Biochemist: The site on this DUF1801 domain-containing protein from Rhodobacterales mixes arginines, a lysine and histidines with a tryptophan on a loop. How does a small helical binder accommodate both charged groups and a broad aromatic ring?

The target sequence: MRTLIKSVAQADPTIGSVREERAWGQPSFRTPHKGIGTAVRLGRSKSGIPHLYVHCQTTLIADFRAKWGDDFAYDGNRGLAVTDPNDPRIADFIHSVLSYRLR

The starting minibinder, 83 residues long: SSIAYDILDAVEDGQFGVHDMHAEGALTRRTARRLRRLLRRAARQRHDRDPRRRQRLLRRLRRLRARLEAQQRAHRARKAAAQ

The two are predicted to dock like this:
């Protein structure tokens, strides 16, 4: 997941890169400028399933759910379960996070 | 404005932390509910017309996060020692 997040940012010159920090003991990624995107945090559910966590006041989870519905599992408005990181829709979701403020 | 974004980010980071700390037993249900309400109130204040009040709010949120992260680290250390 970390490598995928970095590659998504590098593939889009308007994003360019991400800054990695630790938040609550978990990797968290932000765009270098606040006006580009919003934060994504890497975590796991209680059952150990990898998740991408985002700001619950964004529309990111709601918009993704509107497109793909039950093809994915969600944690309210904050989390997206990642069972297949090679699914191109996961990379598309990450791009939406990292470009969120540009929309 | 830039400071309104900073306040919102600080609130949401705090909400993540409070949720995780409660789930792992580092916060009581009552304390977690109180903190979530405080953070929601802070989010509403990110557009306060007084820039000094916005700056004070951001500093308070950052100090709160630091205290909560330290509490979470201590809780995790106690759990590890008990195993």
């Amino acid at each position: 997941m970390r490598t995928l997040i970095k590659s998504v940012a590098q593939a889009d010159p308007t994003i360019g890169s991400v800054r990695e920090e630790r938040a609550w003991g978990q990797p968290s990624f932000r765009t270098p400028h606040k006006g580009i995107g919003t934060a994504v945090r890497l975590g796991r559910s209680k059952s150990g399933i990898p998740h991408l966590y985002v700001h619950c006041q964004t529309t990111l989870i709601a918009d993704f759910r509107a497109k793909w519905g039950d093809d994915f599992a969600y944690d309210g408005n904050r989390g997206l379960a990642v069972t297949d990181p090679n699914d191109p829709r996961i990379a598309d979701f990450i791009h939406s996070v990292l470009s969120y403020r540009l929309r | 404005s830039s400071i309104a974004y900073d306040i919102l980010d600080a609130v949401e980071d705090g909400q993540f932390g409070v949720h995780d700390m409660h789930a792992e037993g580092a916060l009581t249900r009552r304390t977690a509910r109180r903190l979530r309400r405080l953070l929601r109130r802070a989010a509403r204040q990110r557009h306060d017309r007084d820039p000094r009040r916005r700056q004070r709010l951001l500093r308070r949120l950052r100090r709160l996060r630091a205290r909560l992260e330290a509490q979470q680290r201590a809780h995790r250390a106690r759990k590890a020692a008990a195993q």

Structural biologist: The structures and outcomes here are all predictions, with no experiment behind them. Each mutant is compared with the incumbent, the best design so far, and every edit is in the binder.

Biochemist: Would a mutant with L8R, E69D and Q72R be preferred over the starting design?

Structural biologist: No, the start is predicted to bind far better. There, binder L8 rests against target Q57, E69 touches target W24 and hydrogen-bonds to its backbone, and Q72 grazes that loop. The mutant has no reliable placement. A shorter acid may miss the backbone, and extra arginines may repel this basic site, but these effects can't be separated.

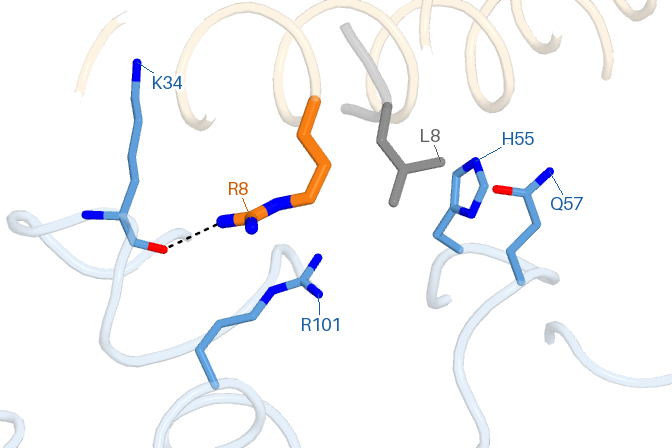
L8R near target K34, H55, Q57 and R101, with the old side chain gray, the new one orange and target residues blue. Here and below, any dashes link polar atoms that lie close in one sampled model; only those that persist from model to model count as bonds in the text.

Biochemist: Tell me if L68T compromises binding.

Structural biologist: Yes, predicted binding suffers. L68, on binder helix 3, lies against target W24, and with threonine no clear bound arrangement emerges. The smaller, more polar side chain probably covers the ring less well.

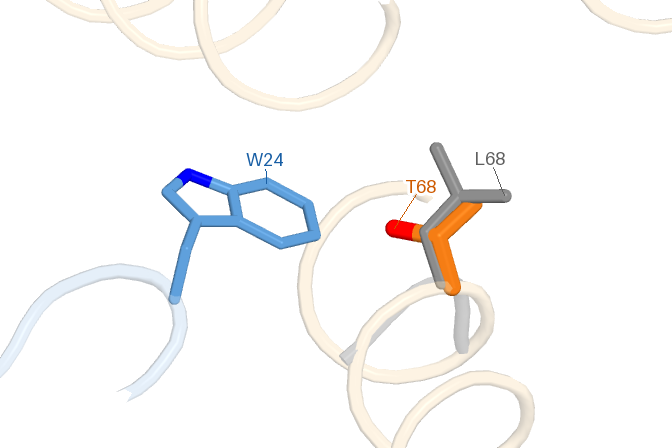
L68T laid onto the incumbent's pose, beside target W24.

Biochemist: Does D13A strengthen or weaken the complex?

Structural biologist: It weakens the modelled complex. On binder helix 1, D13 forms a salt bridge with target R30 and a backbone hydrogen bond to target W24. The mutant's position is uncertain, but alanine retains a backbone, so the missing carboxylate is the likelier cause.

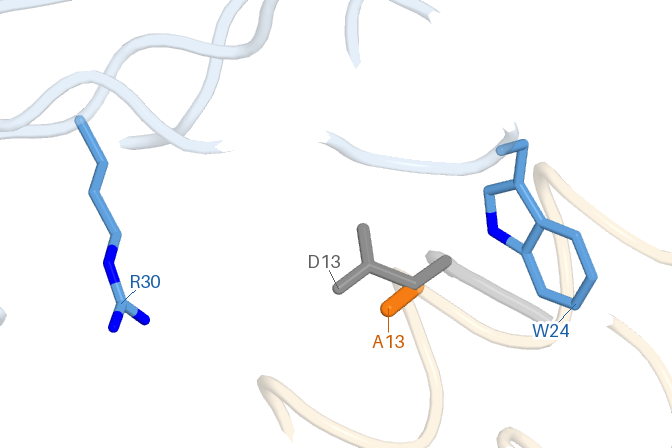
D13A with target W24 and R30.

Biochemist: What's the effect of H19L, R65K and E69R together?

Structural biologist: Strongly negative, by prediction. Binder H19 hydrogen-bonds to target R78, R65 lies against target A23 and W24, and E69 holds that tryptophan's backbone. Leucine's side chain cannot hydrogen-bond, lysine lacks arginine's flat end, and E69R reverses a charge. Any of these could explain why the mutant fails to dock convincingly.

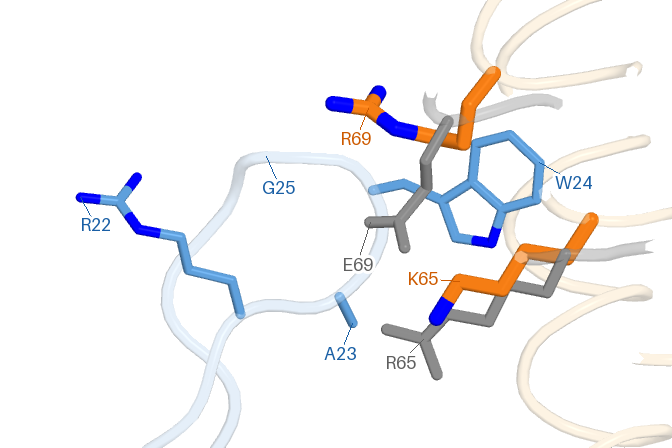
E69R and R65K with target R22, A23, W24 and G25.

Biochemist: Is a mutant with R65K, L68F and Q72N better, worse or the same?

Structural biologist: Worse in computed binding. All three positions on helix 3 border target W24, though Q72 only brushes it. Reshaping them together may spoil the fit around the ring, but there is no dependable structure to show how.

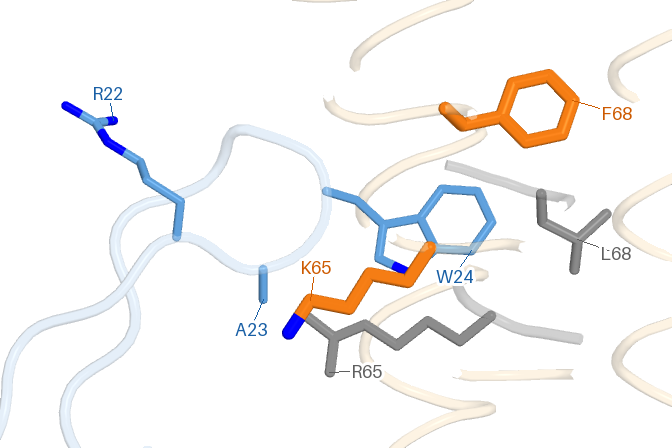
R65K and L68F with target R22, A23 and W24.

Biochemist: Would D9N, E12S and G17V be preferred over the incumbent?

Structural biologist: No, the incumbent, still the starting design, is expected to bind far better. Its D9 pairs with target R30, its E12 touches target H55 and Q57 and hydrogen-bonds to the C56 backbone, and its G17 skims target W24. The mutant has no settled position. It loses two acids and adds bulk near the tryptophan, and either change might hurt.

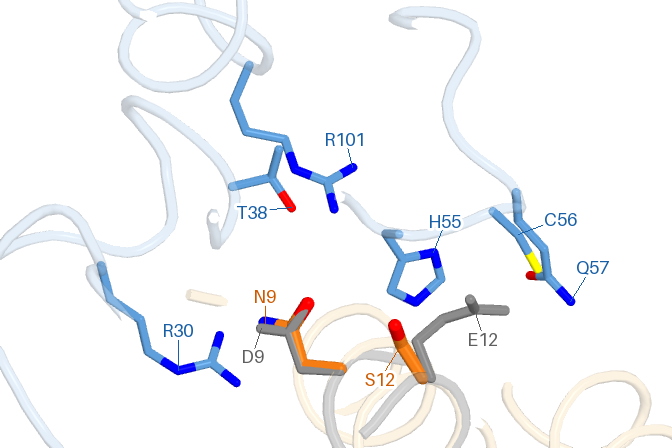
E12S and D9N laid onto the incumbent's pose, with target R30, T38, H55, C56, Q57 and R101.

Biochemist: Tell me if D6E compromises binding.

Structural biologist: It doesn't; it strengthens predicted binding, and this mutant becomes the incumbent. Binder D6 touches target K34 and forms a salt bridge with it, and E6 keeps the bridge. Nearby, binder Y5, L8 and D9 gain contacts with target G35, R101 and K34, respectively. The extra methylene may let helix 1 settle better while preserving the charge pair.

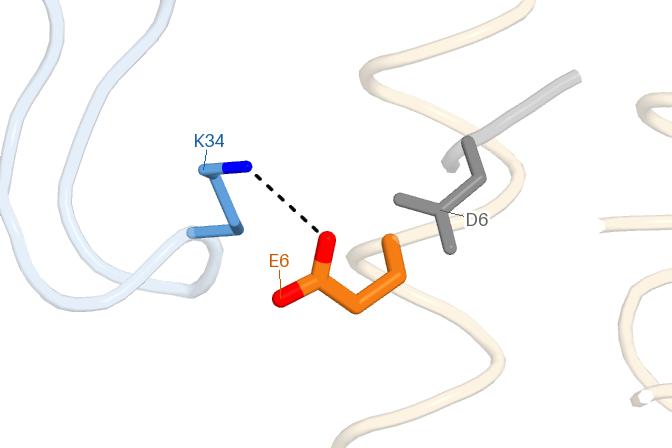
D6E with target K34.

Biochemist: Do E6Y, L8D and D13F strengthen or weaken the complex?

Structural biologist: They weaken it greatly in the prediction. Binder E6 and D13 give up the charges that pair with target K34 and R30, while L8, which leans on target R101, becomes a short acid. No trustworthy pose results. An acid at position 8 apparently cannot make up for what is removed.

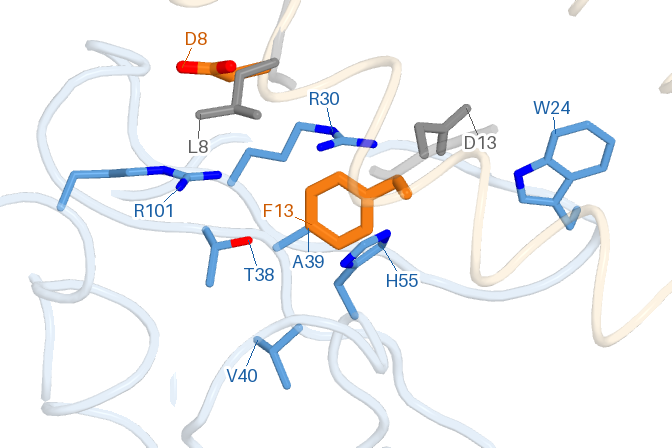
D13F and L8D laid onto the incumbent's pose, with target W24, R30, T38, A39, V40, H55 and R101.

Biochemist: What's the effect of D9A, F16E and R76L?

Structural biologist: Very negative for modelled binding. In the incumbent, D9 bridges target R30 and K34, F16 sits against target R41, Y53, V54 and H55, and R76 just reaches the target's W24 loop. The mutant cannot be placed reliably. With salt bridges and an aromatic contact removed together, no single edit takes the blame.

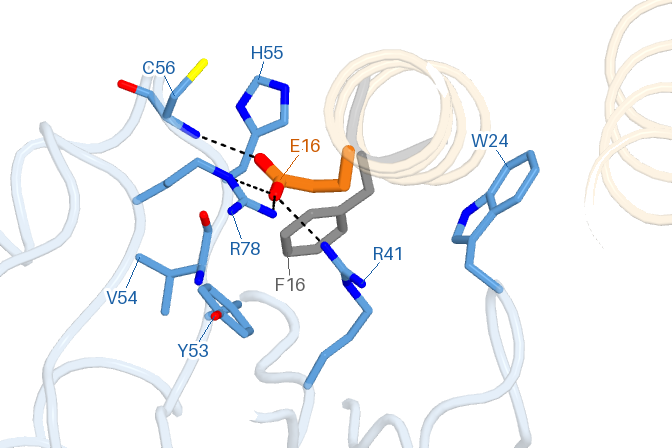
F16E with target W24, R41, Y53, V54, H55, C56 and R78.

Biochemist: Is D9Q alone better, worse or the same?

Structural biologist: Far worse, as computed. Glutamine can hydrogen-bond, but it lacks the charge that binder D9 offers target R30 and K34, and the docking becomes uncertain. That suggests the acid matters, although the added length could contribute.

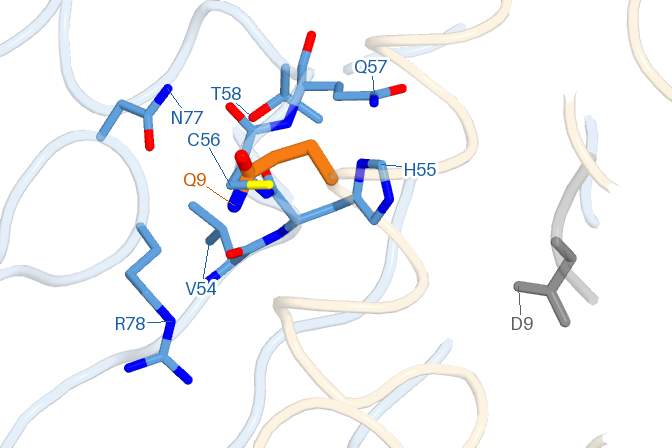
D9Q laid onto the incumbent's pose, with target V54, H55, C56, Q57, T58, N77 and R78.

Biochemist: Would R65H be preferred for engaging the target?

Structural biologist: No, the incumbent is predicted to bind far better. Its R65 forms a salt bridge with target E21, hydrogen-bonds to the target R22 backbone and touches W24, despite lying near the like charge of target R30. Histidine, shorter and mostly neutral, probably cannot maintain those polar links, and no convincing complex forms.

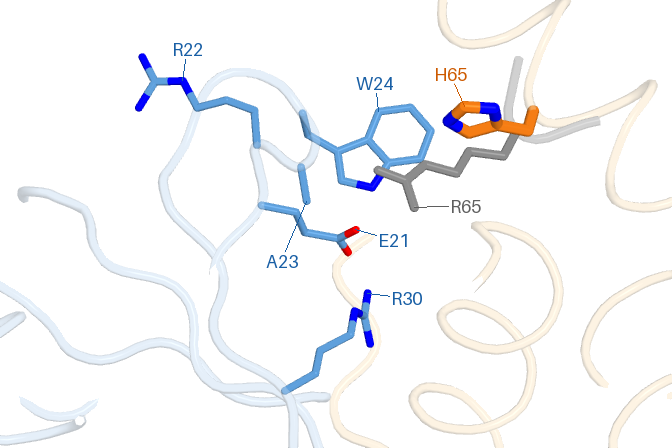
R65H laid onto the incumbent's pose, with target E21, R22, A23, W24 and R30.

Biochemist: Tell me if F16E, R36Q and R65H together compromise binding.

Structural biologist: They don't; predicted binding is far stronger, and all three carry forward. Binder E16 trades the phenylalanine's aromatic packing for a salt bridge with target R78 and a hydrogen bond to the target C56 backbone, while lying against H55 and C56. Binder D20 loses its own bridge to that arginine. H65 keeps only the contact with target W24, and position 36, on helix 2, has no steady contact before or after.

Biochemist: Yet two of those edits appear in losing mutants.

Structural biologist: So context matters. The earlier F16E mutant also lacks binder D9, which may mask a benefit. Here, E16's new polar links might make R65's dispensable. That is an inference, since no mutant isolates the source of the gain.

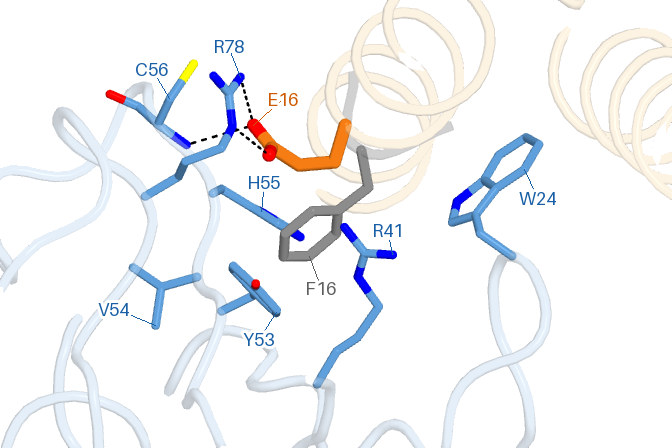
F16E among target W24, R41, Y53, V54, H55, C56 and R78.

Biochemist: Do E12R, L68F and Q72R strengthen or weaken this complex?

Structural biologist: They weaken the computed complex severely. Binder E12 now hydrogen-bonds to target H55 and pairs with target R101, while L68 and Q72 flank target W24. The mutant's placement is unresolved. Arginine at 12 would plausibly repel R101, and the two larger side chains may crowd the tryptophan.

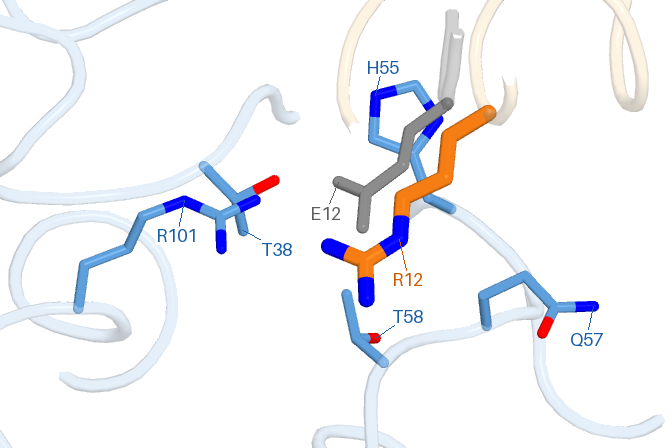
E12R with target T38, H55, Q57, T58 and R101.

Biochemist: What's the predicted effect of A43R?

Structural biologist: Positive, so it joins the incumbent. A43, on binder helix 2, makes no steady target contact, and arginine only grazes target Q57. Binder E6 and E12 gain packing against target K34 and Q57, respectively. The benefit may be indirect; the arginine's own contact doesn't explain it.

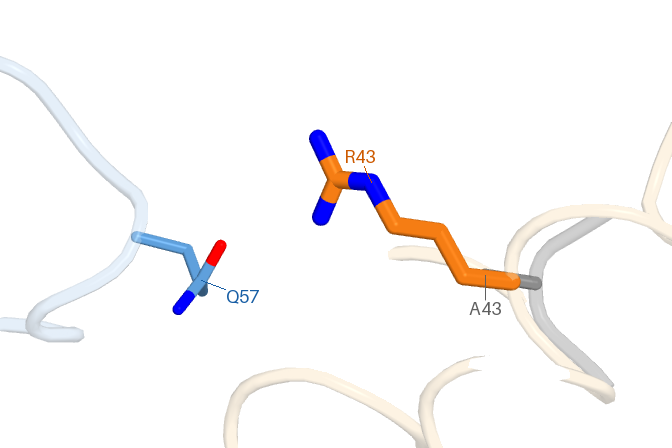
A43R with target Q57.

Biochemist: Is E12D better, worse or the same?

Structural biologist: About the same in predicted binding, so the incumbent keeps E12. Aspartate still touches target H55 and Q57, but loses the hydrogen bond to H55 and the salt bridge with target R101. Meanwhile, binder D9 gains a bridge to target K34, which may compensate.

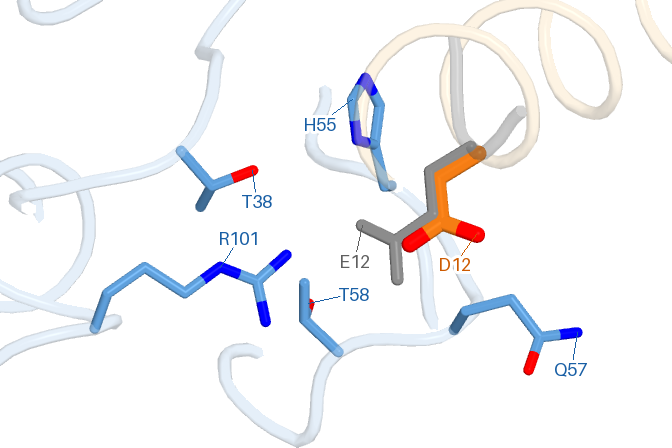
E12D with target T38, H55, Q57, T58 and R101.

Biochemist: Would E6Q be preferred over the incumbent?

Structural biologist: No, the incumbent is expected to bind far better. Its E6 lies along target K34 and pairs with its charge. Glutamine is nearly the same size but neutral, and gives no credible pose. Since both aspartate and glutamate make that salt bridge, charge looks essential here and length a refinement.

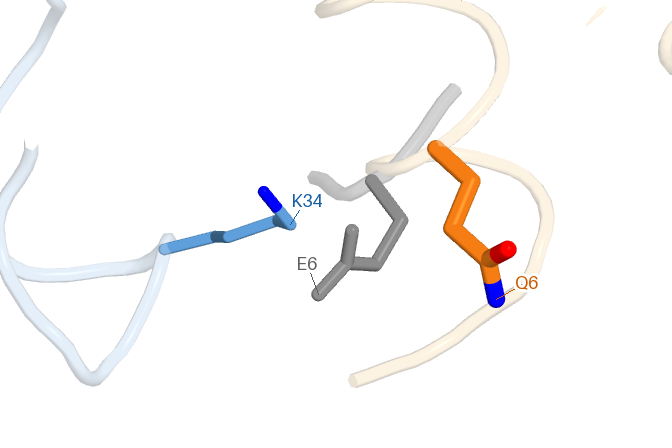
E6Q with target K34.

Biochemist: Tell me if Y5G, E16Y and L38Y compromise binding.

Structural biologist: Yes, modelled binding is badly compromised, and the incumbent stays. Binder Y5 spreads over target K34, G35 and R101, E16 engages target H55, C56 and R78, and L38 has no steady contact. The mutant finds no definite position. Glycine removes a ring and may loosen the helix, while tyrosine at 16 forfeits a salt bridge, but their shares of the loss are unknown.

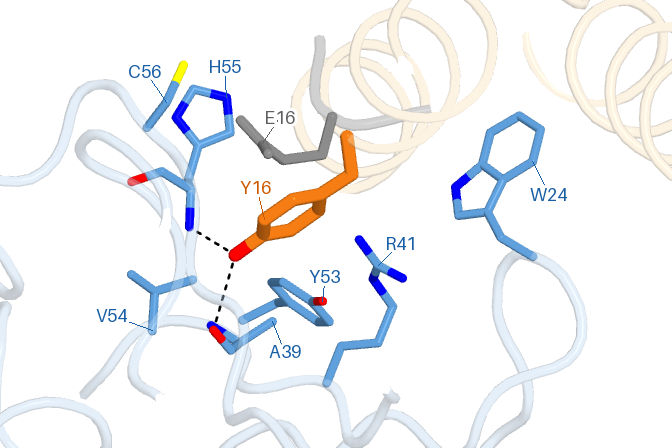
E16Y with target W24, A39, R41, Y53, V54, H55 and C56.

Biochemist: Which design is best overall?

Structural biologist: The one carrying D6E, F16E, R36Q, A43R and R65H. It has a confidently modelled interface and is predicted to bind far better than the start.

Its sequence: SSIAYEILDAVEDGQEGVHDMHAEGALTRRTARRLQRLLRRARRQRHDRDPRRRQRLLRRLRRLHARLEAQQRAHRARKAAAQ

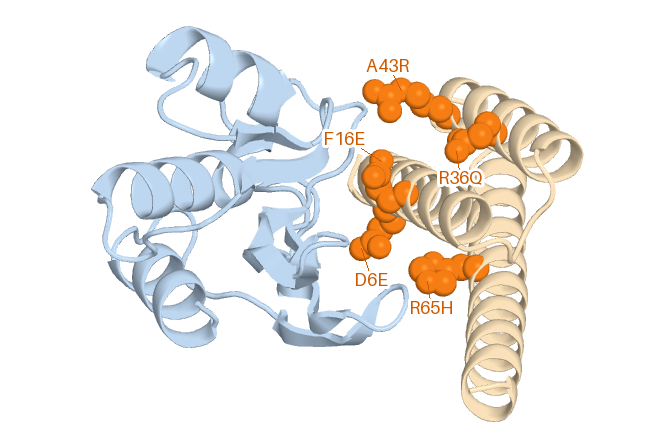
The final complex, with the target pale blue, the binder pale orange and side chains that differ from the start as orange spheres.

Biochemist: What does this target want from a binder?

Structural biologist: The predictions favor an acidic face on helix 1. Binder E6 pairs with target K34, D9 and D13 with target R30, E12 with target R101, E16 with target R78, and D20 with target R41. Glutamate is preferred at 6, either acid serves at 12, and glutamate at 16 is supported only alongside R36Q and R65H. Binder Y5 and L8 add packing against target R101, and H19 hydrogen-bonds to target R78.

They also favor a close fit around target W24, supplied by binder M21, H65, L68, E69 and Q72, with leucine preferred over threonine at 68. Avoid neutralizing the acids at 6, 9 and 13, or introducing H65 alone. Arginine helps at peripheral position 43, but every combination placing it at 8, 12, 69 or 72 is predicted to bind far worse.